Client: The target is a DUF3572 domain-containing protein from Alphaproteobacteria.

Target sequence: MREQGRARDNGPCMVRPDPAPDPETLALMALAYIAGDSDLLERFLALSGLDLEGLKARAQDPNLLGAILDFLLAHEPDLMAFASHSQVLPESIAAARRKLPGAAIID

Starting binder: QSKESMVEKIRRLAERSIERAKRAGEAGKRQIINEAYALVIVARLFLYGDPSEEERAELEAIIEFLESWLRENA

Predicted complex (target, then binder):
Amino acid sequence: MREQGRARDNGPCMVRPDPAPDPETLALMALAYIAGDSDLLERFLALSGLDLEGLKARAQDPNLLGAILDFLLAHEPDLMAFASHSQVLPESIAAARRKLPGAAIID
Amino acid sequence: QSKESMVEKIRRLAERSIERAKRAGEAGKRQIINEAYALVIVARLFLYGDPSEEERAELEAIIEFLESWLRENA
């Protein structure tokens, strides 16, 4: 991966006023948030088509991280609650999703 | 790339939660206790994901760190 960040142009405009966590860290925060609420966890599993064993099997799968953010992005009250809890802008969550694997071209 | 691993990110989140608890009031501390339990769940999910030996050791250390704190604070 090739080190484009050090000697490279990461883009002319960094997001300055909100130093949001990197996309993977934000997705892990979302996973923890969902895992800490049994109703959220049950809804996530039901909507994603996973059971708990399926979640365990995919724990280190980067596509799971994207699916977690997709779940929140699809349910505005949950998205806003997570954003408030984590002190990040909802827009930052959407941006993070686009940077994770499996960002839908067509889901 | 020399990017922070997912397990290292979990460790940072665990450390951040415990650090925040030092400044929390009663309700804030309760929320952080719940976060710590949730992070234990996340770390265990990663253990089920068949991590490398180094990742497994780090995940186990994260869990012990969180559970030790929970024993004293929850």

Consultant: Every structure and every effect on binding here comes from computation, not from experiment.

Client: Does E35L+E55Q weaken or strengthen the starting design's binding?

Consultant: It is predicted to weaken it greatly, so the start remains the working design. Binder position 35, in helix 2, has no steady target contact before or after, and position 55, in helix 3, only grazes target Q60 either way. Elsewhere, binder L13 loses target T25 and binder L45 loses target L55. Both edits remove a negative charge, but their own contacts don't explain the drop.

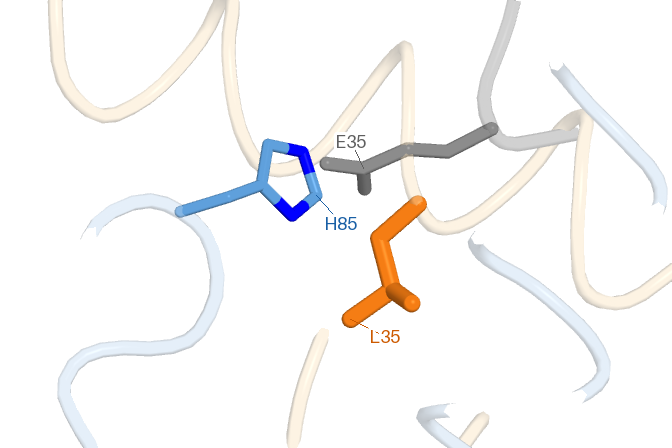
E35L near target H85, with the old side chain gray, the new one orange and target residues blue. The close-ups each come from a single predicted structure, whose polar contacts are dashed; only those that persist from model to model count as bonds in the text.

Client: Does E4Q+F46V make the binder stick better?

Consultant: No, predicted binding is much worse. E4Q removes a loop charge that sits close to the like-charged target D22, which ought to be harmless. But binder F46, in helix 2, rests against target L28, A59 and Q60, whereas valine merely brushes A59, and the binder docks differently. Losing the large ring is the likelier cause, though the pair doesn't isolate it.

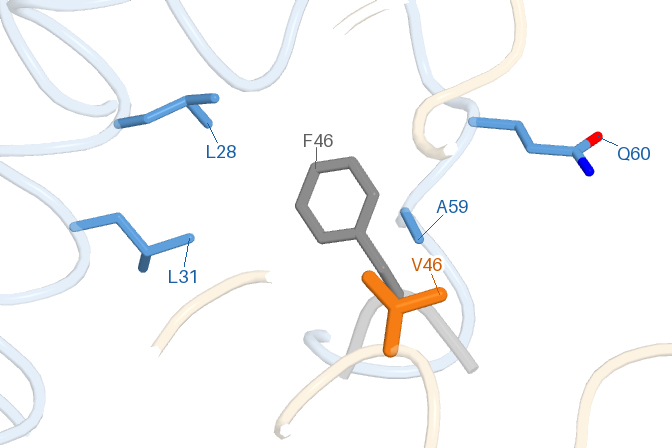
F46V with target L28, L31, A59 and Q60.

Client: Claim: K9E+F46I is a better binder than the working design. Agree or disagree?

Consultant: Disagree; it is modelled to bind far worse. Binder K9, in helix 1, forms salt bridges with target D22 and E24 and lies along E24 and L28. The mutant takes another pose, with E9 hydrogen bonding to target H85 and I46 hardly reaching target L28. Placing an acid opposite acids and removing the ring could each do harm.

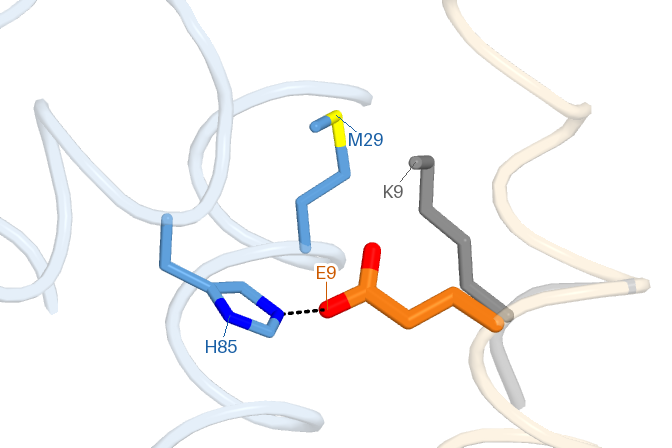
K9E with target M29 and H85, the old binder overlaid on the mutant's pose.

Client: Should L39A be considered a gain-of-binding mutant?

Consultant: No, the prediction is a large loss. Binder L39, in helix 2, only skims target A32, yet with alanine the model cannot place the binder reliably. So light a contact doesn't account for that; the leucine may help support the binder's own helices.

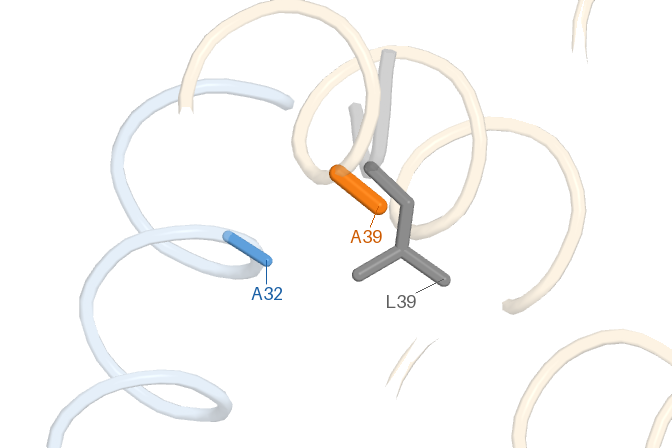
L39A beside target A32.

Client: Does K9R+Q31M give the target a stronger partner?

Consultant: No, an equivalent one by prediction, so the working design stands. Binder R9 keeps the lysine's salt bridges and packing, and also leans on and hydrogen bonds to target T25. In helix 2, binder Q31 has a hydrogen bond and close contact with target H85, which methionine reduces to a faint touch. A gain and a loss may cancel, or neither may matter much.

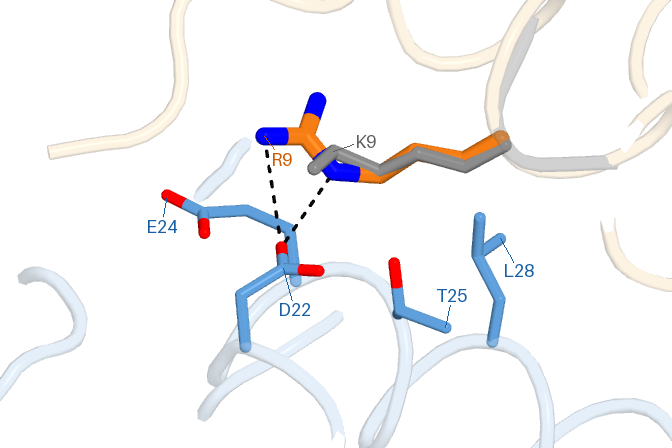
K9R with target D22, E24, T25 and L28.

Client: Does L39V weaken or strengthen binding?

Consultant: It weakens predicted binding. Valine gives up the light touch on target A32, while binder I10 loses target L28 and binder L45 loses target L55. Both smaller residues tried here fare worse, suggesting that leucine's bulk helps hold other side chains in position.

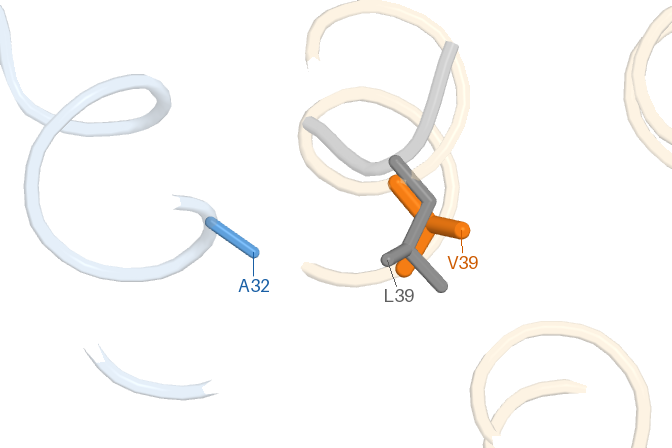
L39V beside target A32.

Client: Does L13F+P51Q improve the binder's grip?

Consultant: No, the computed grip is far poorer. In helix 1, binder F13 meets target T25 and M29 just as leucine does, while loop residue 51 loses its slight contact with target Q60. The pose shifts, parting binder K9 from target L28 and binder L45 from target L55. The bulkier ring may push the binder aside, or the loop may need proline's stiffness.

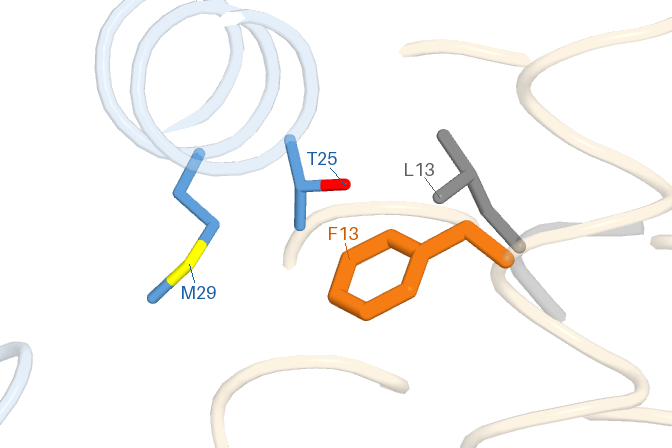
L13F with target T25 and M29, the old binder overlaid on the mutant's pose.

Client: Claim: S5T+R16E beats the working design. Agree or disagree?

Consultant: Agree, it is predicted to bind better and becomes the working design. Neither binder position, 5 in the opening loop or 16 in helix 1, touches the target steadily before or after. Binder L45 does gain contact with target L31, a good hydrophobic match. The benefit seems indirect and can't be assigned to either edit.

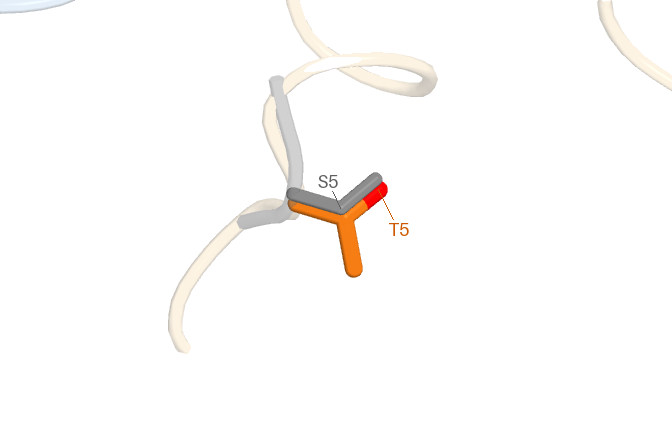
S5T, with no target residue near enough to draw.

Client: Does F46L count as a gain of binding?

Consultant: No, it is a large predicted loss. In the working design, binder F46 lies against target L28 and Q60; leucine holds no steady contact, and the binder docks another way. This edit stands alone, and valine and isoleucine also come with changed poses. I infer that the site needs the ring's size and shape as well as its hydrophobicity.

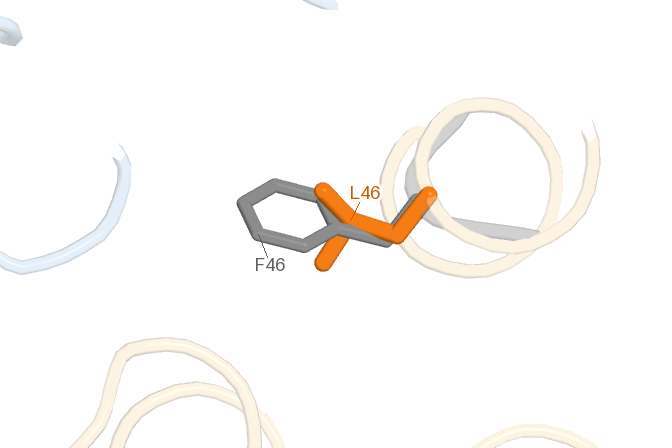
F46L, the old binder overlaid on the mutant's pose, with no target residue near enough to draw.

Client: Is M6R+V42I a stronger partner for the target?

Consultant: No, it is expected to be a much weaker one. Binder M6, in helix 1, nestles against target E24, L28 and L65, and binder V42, in helix 2, against target L31 and A32. The mutant has no dependable pose, so its contacts can't be read. Isoleucine may crowd a snug site, or arginine may fit badly; the pair can't distinguish these.

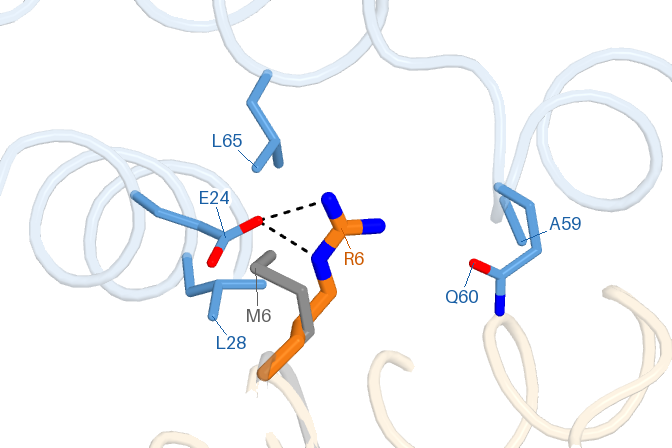
M6R with target E24, L28, A59, Q60 and L65.

Client: Which way does K9R+E55R move binding?

Consultant: Sharply down, in the prediction. Binder K9 now bridges only to target D22; arginine adds a bridge to E24 and again reaches T25, keeping the packing on E24 and L28. Binder R55 loses glutamate's glancing contact with target Q60. Since K9R also appears in a neutral mutant, suspicion falls on the charge reversal at 55, though the contacts don't show why.

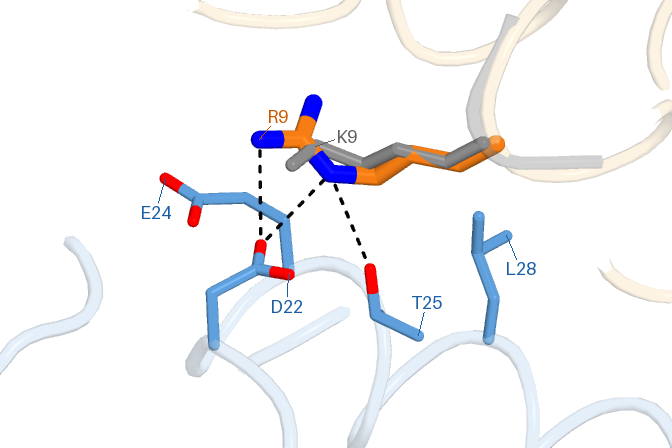
K9R with target D22, E24, T25 and L28.

Client: Does P51S+E55F make the binder stick better?

Consultant: No, modelled binding is worse. Binder P51 and E55 each graze target Q60, and neither replacement holds any steady contact. Every mutant that changes either position does worse, always with a second edit present. They may help shape the loop and helix 3, but that is only an inference.

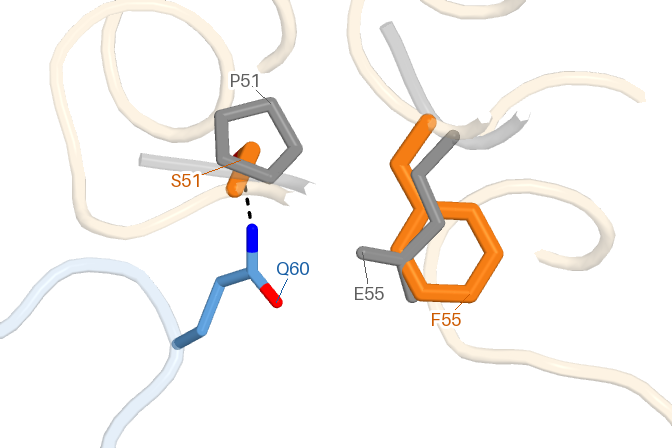
P51S and E55F near target Q60.

Client: Claim: E35Q binds better than the working design. Agree or disagree?

Consultant: Disagree; it is predicted to bind much worse. Binder E35 sits against target H85 in the working design, whereas glutamine meets target M29 in a shifted pose. Binder I41 gains target A32 and binder V42 gains target L28, but binder M6 and K9 both lose L28. Glutamine is nearly glutamate's size, so the charge probably matters, which also fits the E35L pair.

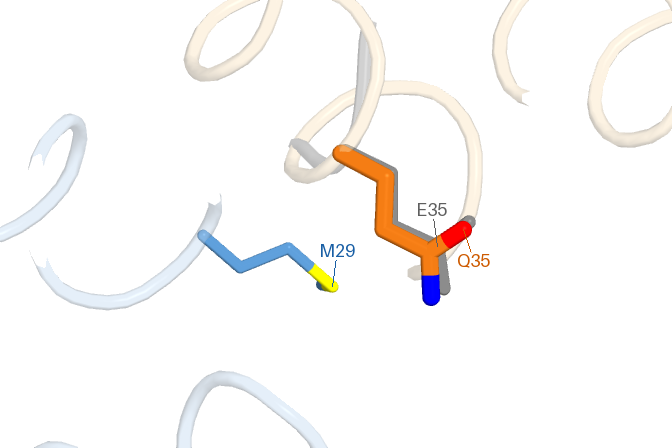
E35Q with target M29, the old binder overlaid on the mutant's pose.

Client: Is M6K a gain-of-binding mutant?

Consultant: Yes, it gains predicted binding and becomes the working design. Binder K6 keeps methionine's contacts with target E24 and L28 but lets go of L65. Binder F46 gains target L31, while binder K9 loses target L28. Lysine's slim carbon chain can pack much like methionine, and its charge may suit the acidic surroundings, although no salt bridge appears. Positive charge here is therefore unlikely, by itself, to explain M6R+V42I.

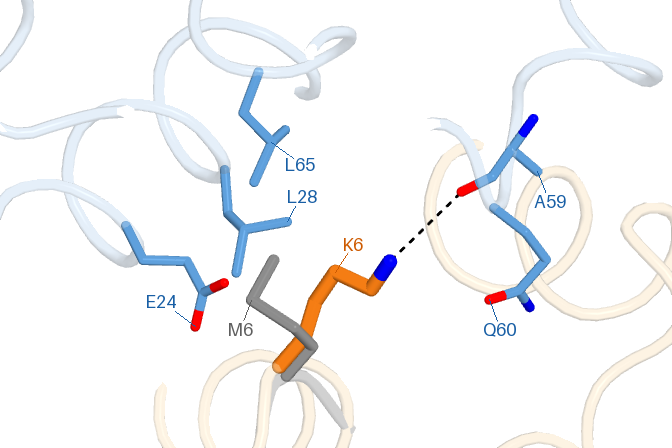
M6K with target E24, L28, A59, Q60 and L65.

Client: Does I41L+Y48V offer the target a stronger partner?

Consultant: No, a far weaker one is predicted. In helix 2, binder I41 covers target A35 and binder Y48 lies along target K56. With both replaced, no trustworthy pose emerges. Leucine branches differently from isoleucine, and valine lacks a broad ring to lay against a lysine chain; either could be responsible.

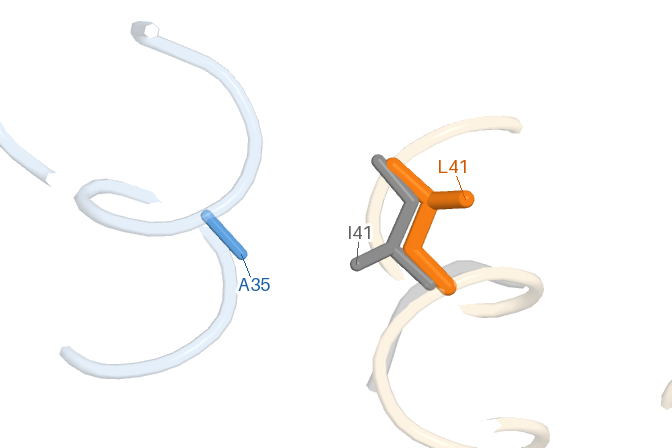
I41L with target A35, the mutant overlaid on the earlier design's pose.

Client: Does E72R weaken or strengthen binding?

Consultant: Neither; predicted binding is steady, and the edit isn't carried forward. Binder position 72, late in helix 3, has no lasting target contact with either side chain, which probably explains why it tolerates a charge reversal.

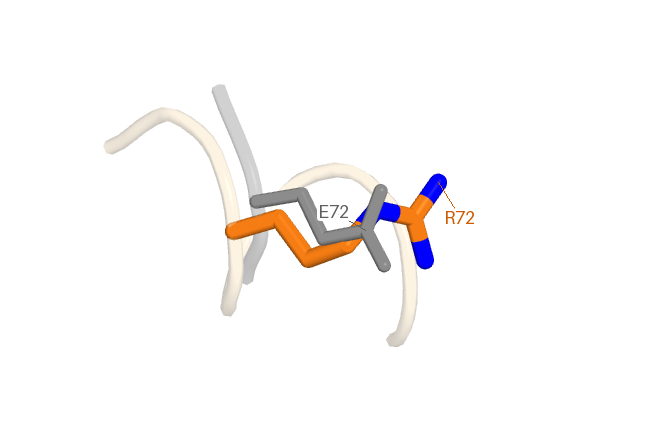
E72R, with no target residue near enough to draw.

Client: Does Y37R+L45I help the binder stick?

Consultant: Yes, computed binding improves, and this is now the working design. Both edits are in helix 2. Binder position 37 stays clear of the target. Binder L45 by now touches target L31, L55, K56 and A59, while isoleucine keeps only L31 and L55. It may fit those leucines better, or arginine may help indirectly. The narrower contact alone doesn't explain the gain, and neither edit is isolated.

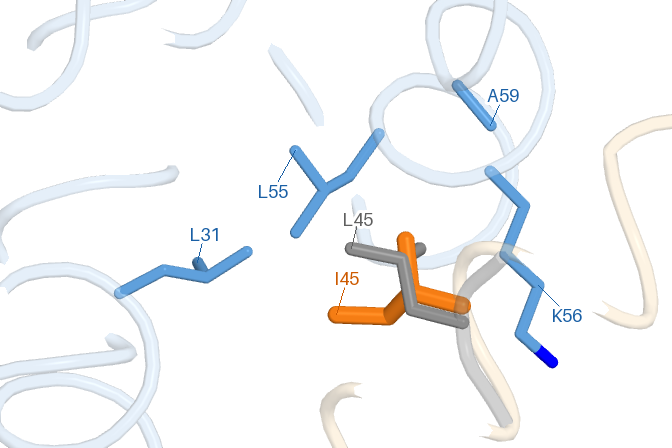
L45I with target L31, L55, K56 and A59.

Client: Claim: L13E+Y48W is the better binder. Agree or disagree?

Consultant: Disagree; it is modelled as far worse. Binder L13 sits against target T25, L28 and M29, and binder Y48 against target K56; the mutant finds no reliable pose. Glutamate would bring a charge into a largely hydrophobic patch, and tryptophan may not fit where tyrosine does. Their shares of the loss are unknown.

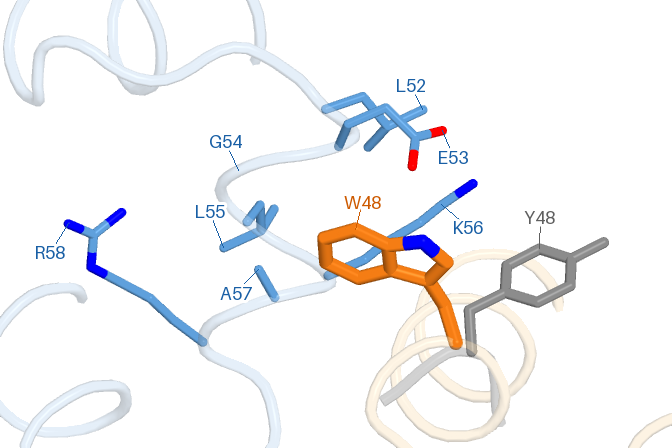
Y48W with target residues L52 through R58, the mutant overlaid on the earlier design's pose.

Client: Should A38S be considered a gain of binding?

Consultant: No, it is predicted to be neutral, so the working design keeps alanine. Binder S38, in helix 2, retains the contact with target A32 and adds a hydrogen bond to its backbone. However, binder L39 loses its contact with A32, and binder G49 loses a backbone hydrogen bond to target Q60. The changes may offset each other.

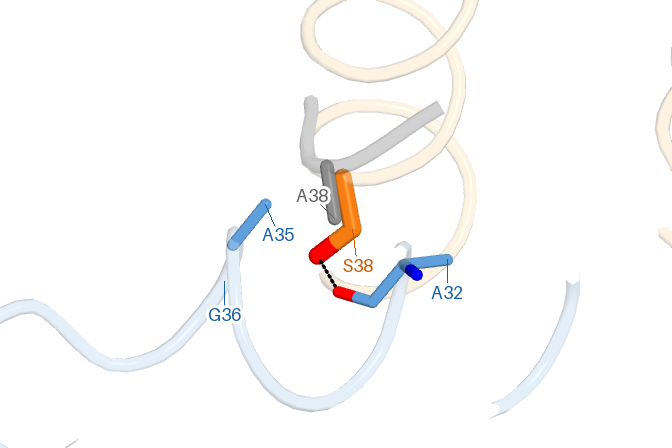
A38S with target A32, A35 and G36.

Client: Which design comes out best overall?

Consultant: The one carrying S5T+M6K+R16E+Y37R+L45I. It is predicted to bind far better than the start, with a confidently modelled interface.

Final binder: QSKETKVEKIRRLAEESIERAKRAGEAGKRQIINEARALVIVARIFLYGDPSEEERAELEAIIEFLESWLRENA

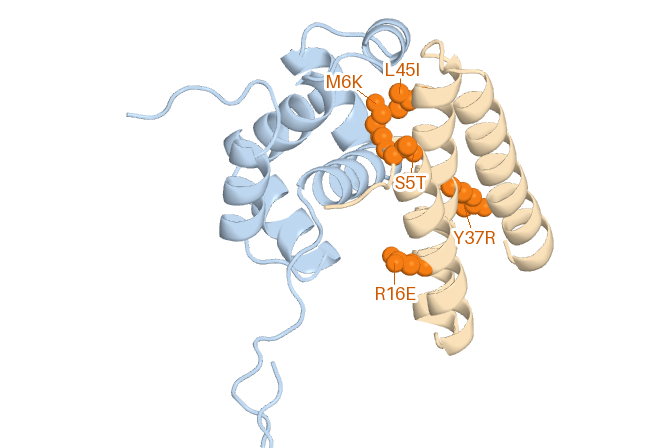
The final complex, with the target pale blue, the binder pale orange and side chains that differ from the start as orange spheres.

Client: What does this target want from a binder?

Consultant: The predictions favor a hydrophobic center with positive charges along one edge. On binder helix 1, K9 forms salt bridges with target D22 and E24, and R12 bridges to D22 and hydrogen bonds to T25. Binder K6 lies along target E24 and L28 and, in the final model, hydrogen bonds to the backbone of A59. Binder I10 and L13 supply aliphatic cover for target L28, with L13 also reaching T25 and M29.

On helix 2, the predictions favor the ring of F46 against target L28, L31 and A59, and leucine's bulk at 39 beside target A32. A small residue at 38 also fits against A32. Binder I41, V42 and I45 provide branched hydrophobic side chains for target A35, A32, L31 and L55, while binder Y48 rests on target K56 and the backbone of binder G49 bonds to target Q60.

The clearest things to avoid, by prediction, are replacing binder F46 with an aliphatic residue, shrinking L39 and neutralizing E35. Paired edits also argue, less firmly, against acids at binder positions 9 or 13 and against disturbing I41, V42, Y48, P51 or E55. An added hydrogen bond does not ensure a predicted gain, and residues with little target contact can still matter.